Researcher: What surface does this minibinder cover on its target, a winged helix-turn-helix domain-containing protein from Bacillaceae?

The target sequence is: MSNEYVLKKSSSIPLYKQIYENIKHKIMNGEWTVGTTLPTQRELARMFKVNRSTIVYALGELTGDGLIEATIGKGTVVVTNTCGYFLPLYNLIGMVM

The starting binder is: SLAELLRRAGPRTARFALAFIQQTIQEVKEDQEEGENAGEDERETIEAAIQVFLAFLRRKLAQ

Predicted starting complex, target first:
Amino acid sequence: MSNEYVLKKSSSIPLYKQIYENIKHKIMNGEWTVGTTLPTQRELARMFKVNRSTIVYALGELTGDGLIEATIGKGTVVVTNTCGYFLPLYNLIGMVM
Amino acid sequence: SLAELLRRAGPRTARFALAFIQQTIQEVKEDQEEGENAGEDERETIEAAIQVFLAFLRRKLAQ
């Protein structure tokens, strides 16, 4: 089944950004929960049918947003599902003080 | 310099960025048994990881 991994290659939107939005949506919807290990970069490249470098750029954007974190020897893990929409309680307390 | 960027970004930020590069290198090495040893694909993948690393550092320093 490949319905959630189909990219629009004729679109003006870069493929890495389409992949970024796809994975971000899966995290936000709870399909990939906090603590879930993502497929490998090779597996993602096969699933989306793109070069691995395209996956690296997409994962880089997700890492920059704080949604995932690479752990050496353990792969890439979902670390939050709140892309800045909710402040963690400790950050909120710090802002008030 | 790279050393100055790492120093200014802080140790937590540097560890996140370096872990991404190290994980990417590990996965490329694991793929070498696939017969996909064109070299160019591996180089592009590692270069992409380096660019992501640098972009992450610059993003943190802009804050």

Modeller: Its second and third helices cover a helical face of the target, from Arg42 and Arg52 across Val56 and Tyr57 to Asp65, plus the strands around Ala70. All structures and binding changes here are computed, not measured. Each trial mutates the baseline, the best binder so far.

Researcher: Would Thr24 to Tyr with Glu27 to Leu tighten or loosen the grip?

Modeller: Loosen it greatly, by prediction. Both original residues hydrogen-bond to the target's Gln41. The variant cannot be placed reliably, so blaming those bonds' loss is an inference.

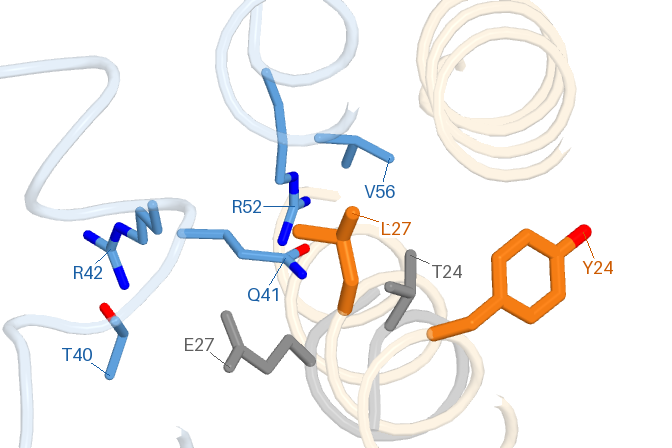
Thr24 to Tyr and Glu27 to Leu overlaid on the earlier pose, with old side chains gray, new ones orange and target residues, including Gln41, blue. Dashes in these pictures mark polar contacts in a single prediction; some don't hold up in repeat predictions, and the text doesn't count them.

Researcher: Tighter or looser binding after Gln22 to Leu and Arg59 to Lys?

Modeller: Neither, really, in the prediction, so the baseline stays. Leucine keeps glutamine's contact with target Ile72, while lysine drops the salt bridge to target Asp65.

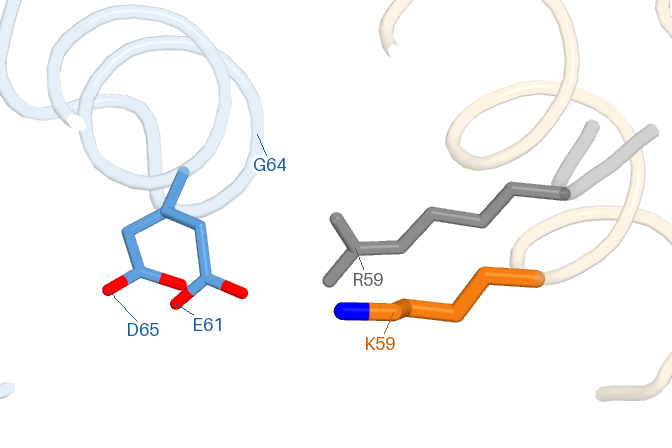
Arg59 to Lys beside target Glu61, Gly64 and Asp65.

Researcher: Should Phe16 to Ile, Gln51 to Asp and Val52 to Met keep, gain or lose binding?

Modeller: A large gain is expected, and all three enter the baseline. Ile16 still rests on target Glu69. Asp51 hydrogen-bonds to target Tyr57, which glutamine only grazes, and the longer Met52 trades target Val56 for Glu61. A closer fit around Tyr57 may help, though no mutation is isolated.

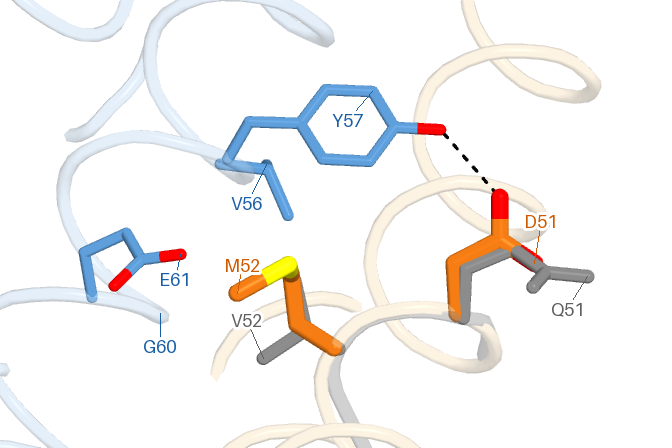
Gln51 to Asp and Val52 to Met around target Tyr57 and Glu61.

Researcher: What do Glu27 to Lys, Glu36 to Tyr and Glu44 to Ala do to binding?

Modeller: They weaken predicted binding. Lys27 loses the hydrogen bond to target Gln41's backbone, and Tyr36 loses the loop's salt bridge to target Arg42; position 44 stays peripheral. Removing acids probably suits this arginine-bearing patch poorly.

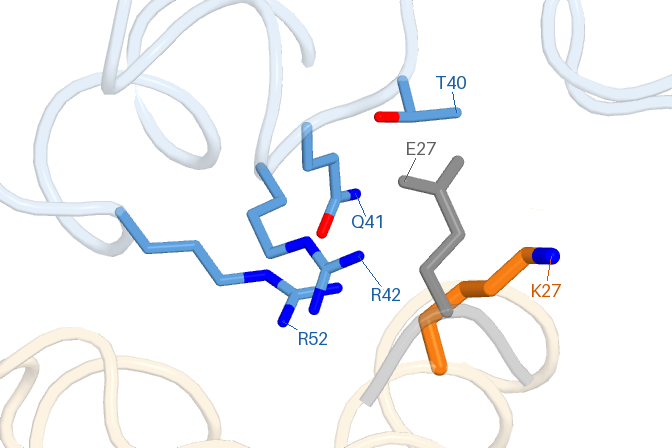
Glu27 to Lys near target Gln41, Arg42 and Arg52.

Researcher: Is binding worse or better with Thr24 to Ser and Ala48 to Gln?

Modeller: Worse, as modelled. Serine keeps the hydrogen bond to target Gln41 but not the packing. Binder residues 48 and 51 both lose target Tyr57, perhaps because glutamine crowds a space that fits alanine.

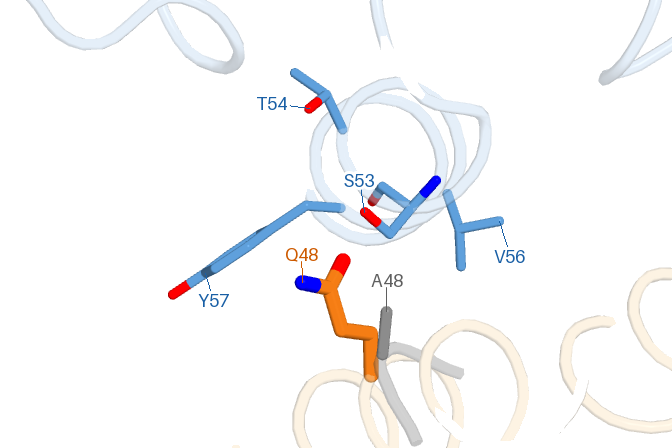
Ala48 to Gln beside target Ser53, Val56 and Tyr57.

Researcher: Would Arg15 to Tyr and Phe20 to Leu tighten or loosen the grip?

Modeller: Loosen it, the prediction says. Tyr15 picks up target Ile72, but Leu20 gives up phenylalanine's seat on target Val56, Leu59 and Gly60. A broad ring plausibly covers the flat surface at that glycine better.

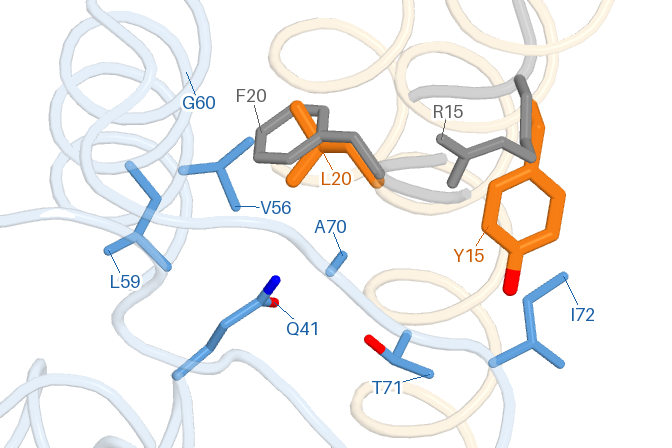
Arg15 to Tyr and Phe20 to Leu with target Val56, Leu59, Gly60 and Ile72.

Researcher: Tighter or looser after Ala19 to Val and Arg59 to Glu?

Modeller: Looser, by prediction. Valine extends from target Ala70 to Thr71 and Ile72, but Glu59 forfeits salt bridges to target Glu61 and Asp65. Repulsion between acids may outweigh the added packing.

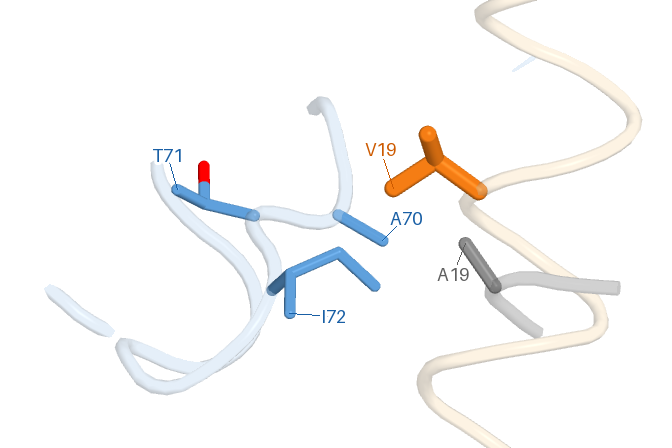
Ala19 to Val beside target Ala70, Thr71 and Ile72.

Researcher: Is a variant with Ala19 to Leu, Glu27 to Gln and Lys60 to Ile expected to keep, gain or lose binding?

Modeller: It is expected to lose binding. Leu19 adds target Ile72, Gln27 keeps glutamate's contacts, and Ile60 loses only a brush with target Gly64. The contacts do not explain this result.

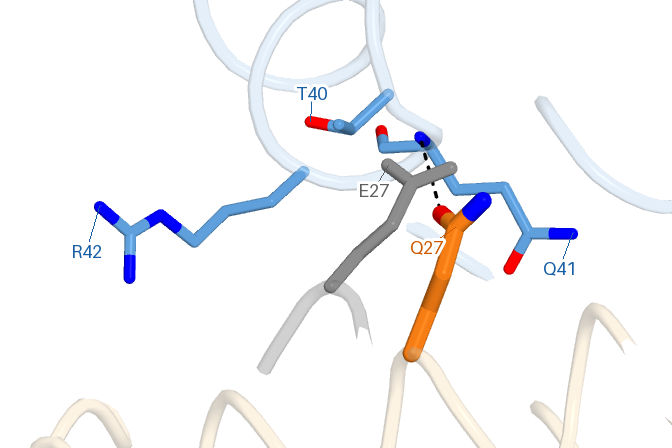
Glu27 to Gln beside target Thr40, Gln41 and Arg42.

Researcher: What do Asp31 to Asn, Thr45 to Ser and Ala49 to Lys do?

Modeller: They sharply weaken modelled binding. In the baseline, Asp31 pairs with target Arg42 and Arg52, Thr45 leans on Arg52, and Ala49 skims target Val56. Lost charge pairing is a plausible cause, but the variant has no dependable placement to inspect.

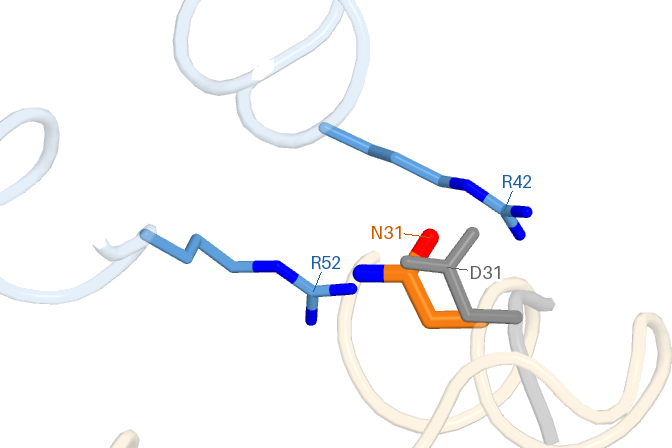
Asp31 to Asn overlaid on the earlier pose, with target Arg42 and Arg52.

Researcher: Is binding worse or better with Ile16 to Leu and Gln23 to Gly?

Modeller: Predicted to be worse. Leucine still meets target Glu69, but glycine has no side chain to lay against target Ala70 and Gly75, and may also destabilize the binder's helix.

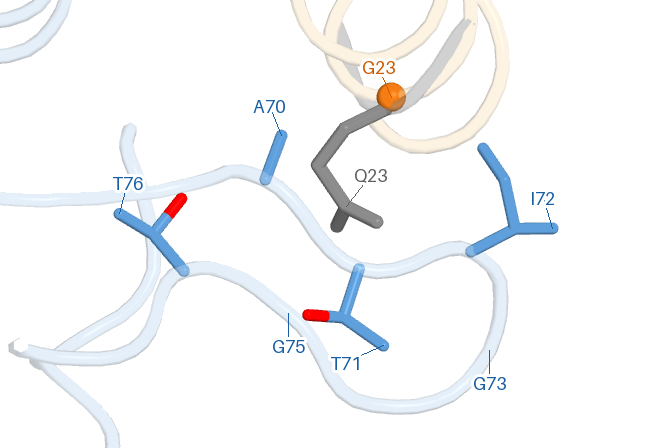
Gln23 to Gly near target Ala70, Ile72 and Gly75.

Researcher: Would Gln23 to Leu and Glu36 to Asp tighten or loosen the grip?

Modeller: Neither, likely; predicted binding is similar, and the baseline stays. Leucine preserves the packing on target Ala70 and Gly75, and the shorter acid still pairs with target Arg42.

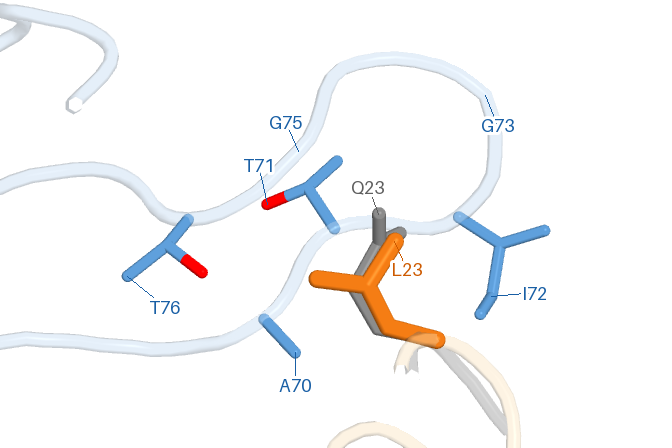
Gln23 to Leu beside target Ala70 and Gly75.

Researcher: Tighter or looser after Ile16 to Val and Glu27 to Asp?

Modeller: Looser, as computed. Valine retains target Glu69, but Asp27 leaves target Thr40 and Gln41 for a backbone-mediated hydrogen bond with Arg52. Its charge is unchanged, suggesting that reach matters.

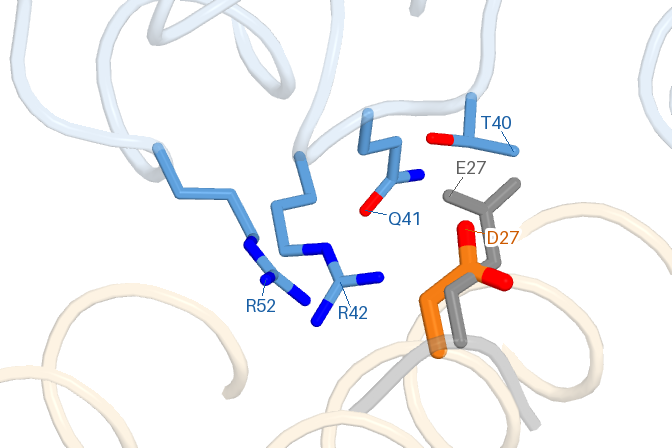
Glu27 to Asp among target Thr40, Gln41 and Arg52.

Researcher: Should Ile16 to Val paired with Gln23 to Gly keep, gain or lose binding?

Modeller: A loss is expected. Contact with target Glu69 again survives while packing on Ala70 and Gly75 disappears. That points toward the glycine, although both trials containing it also replace Ile16.

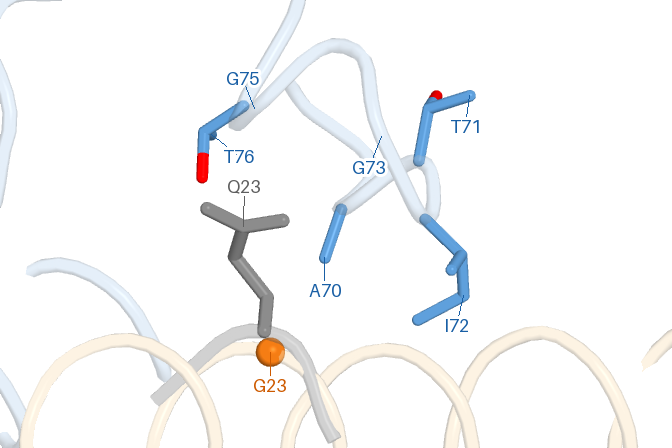
Gln23 to Gly facing target Ala70 through Gly73, Gly75 and Thr76.

Researcher: What do Ala49 to Gly and Phe56 to Ile do to binding?

Modeller: They strengthen predicted binding, and both join the baseline. Position 49 still skims target Val56, while Ile56 keeps target Thr63 and leaves Gly64. Binder Arg59 gains a hydrogen bond to target Glu61's backbone, though binder Glu34 loses its bridge to target Arg42. Smaller side chains may let the helix settle better.

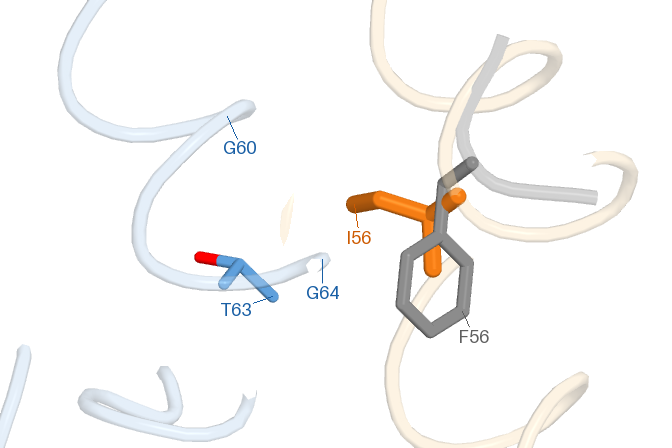
Phe56 to Ile beside target Gly60, Thr63 and Gly64.

Researcher: Is binding worse or better with Met52 to Asn and Ile56 to His?

Modeller: Far worse, by prediction. Asn52 keeps target Tyr57 but loses Gly60 and Glu61, and His56 loses target Thr63. The binder shifts, and its Ala48 comes away from the target. This stretch seems to need nonpolar packing.

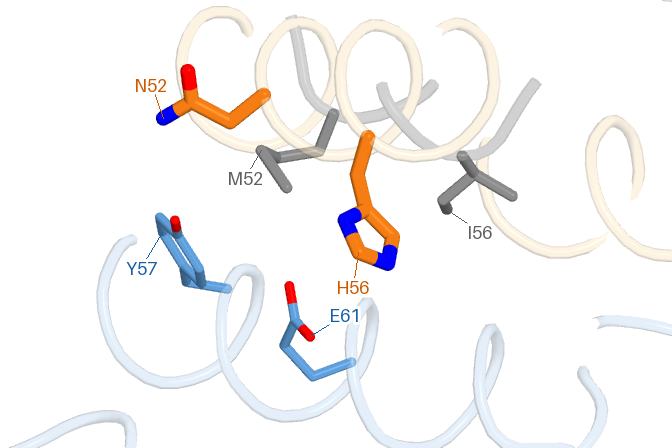
Met52 to Asn and Ile56 to His near target Tyr57 and Glu61, with the old binder overlaid on the new pose.

Researcher: Would Asn37 to Ile and Arg59 to Lys tighten or loosen the grip?

Modeller: Tighten it, as modelled, so both carry forward. Loop position 37, previously without a steady partner, now brushes target Arg52. Lys59 loses target Glu61 but keeps Gly64 and the Asp65 salt bridge, unlike in the earlier lysine trial. These contacts leave the gain unexplained.

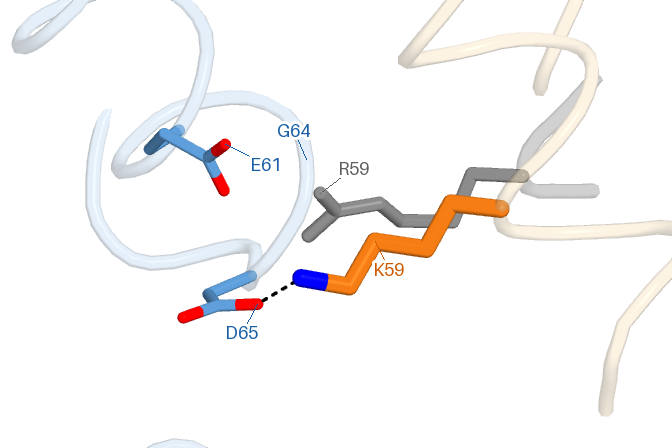
Arg59 to Lys with target Glu61, Gly64 and Asp65.

Researcher: Tighter or looser after Thr45 to Asp and Lys59 to Arg?

Modeller: Looser, in the prediction. Asp45 adds a salt bridge to target Arg52 and a hydrogen bond to target Ser53's backbone, and Arg59 regains target Glu61. Extra bonds do not explain a loss; stripping water from the charges might cost more than they return.

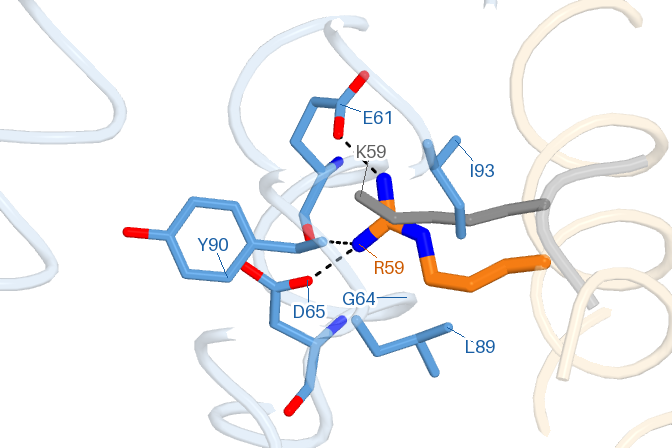
Lys59 to Arg near target Glu61, Gly64 and Asp65.

Researcher: Should Asp31 to Trp and Met52 to Tyr keep, gain or lose binding?

Modeller: A large loss is expected, and no trustworthy arrangement emerges. Tryptophan cannot replace aspartate's bridges to target Arg42 and Arg52, and rigid tyrosine may not fit where methionine lies along target Tyr57, Gly60 and Glu61.

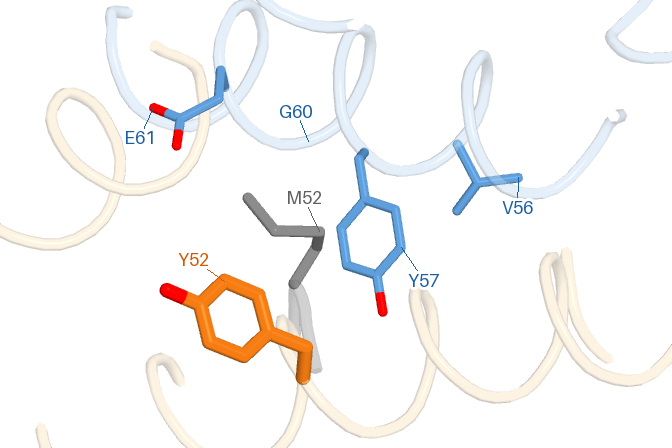
Met52 to Tyr overlaid on the earlier pose, beside target Tyr57, Gly60 and Glu61.

Researcher: Which design is best overall?

Modeller: The one carrying Ile16, Ile37, Gly49, Asp51, Met52, Ile56 and Lys59. It is predicted to bind far better than the start, with a confidently modelled interface.

Its sequence is: SLAELLRRAGPRTARIALAFIQQTIQEVKEDQEEGEIAGEDERETIEAGIDMFLAILRKKLAQ

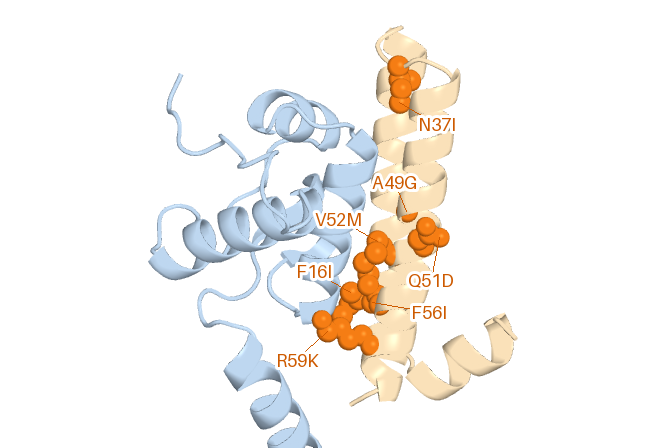
The final complex, with the target pale blue, the binder pale orange and side chains that differ from the start as orange spheres.

Researcher: What does this target want from a binder?

Modeller: The predictions favor a nonpolar center with matched charges at either end, though the mutations come in groups, so individual roles are inferred. Centrally, the binder's aromatic Phe20, small Ala48, flexible Met52 and aliphatic Ile56 cover the target helix from Ser53 to Thr63, while Asp51 hydrogen-bonds to target Tyr57. The binder's Ile16, Ala19 and a glutamine or leucine at 23 cover the target's strands.

At one end, binder Thr24 and the long acid Glu27 hold target Gln41, and Asp31 pairs with target Arg42 and Arg52. At the other, a positive residue at 59 meets target Asp65. The predictions argue against removing the acids at binder positions 27 and 31, shortening 20 or 27, enlarging 48, putting glycine at 23 or an acid at 59, and making 52 and 56 polar together.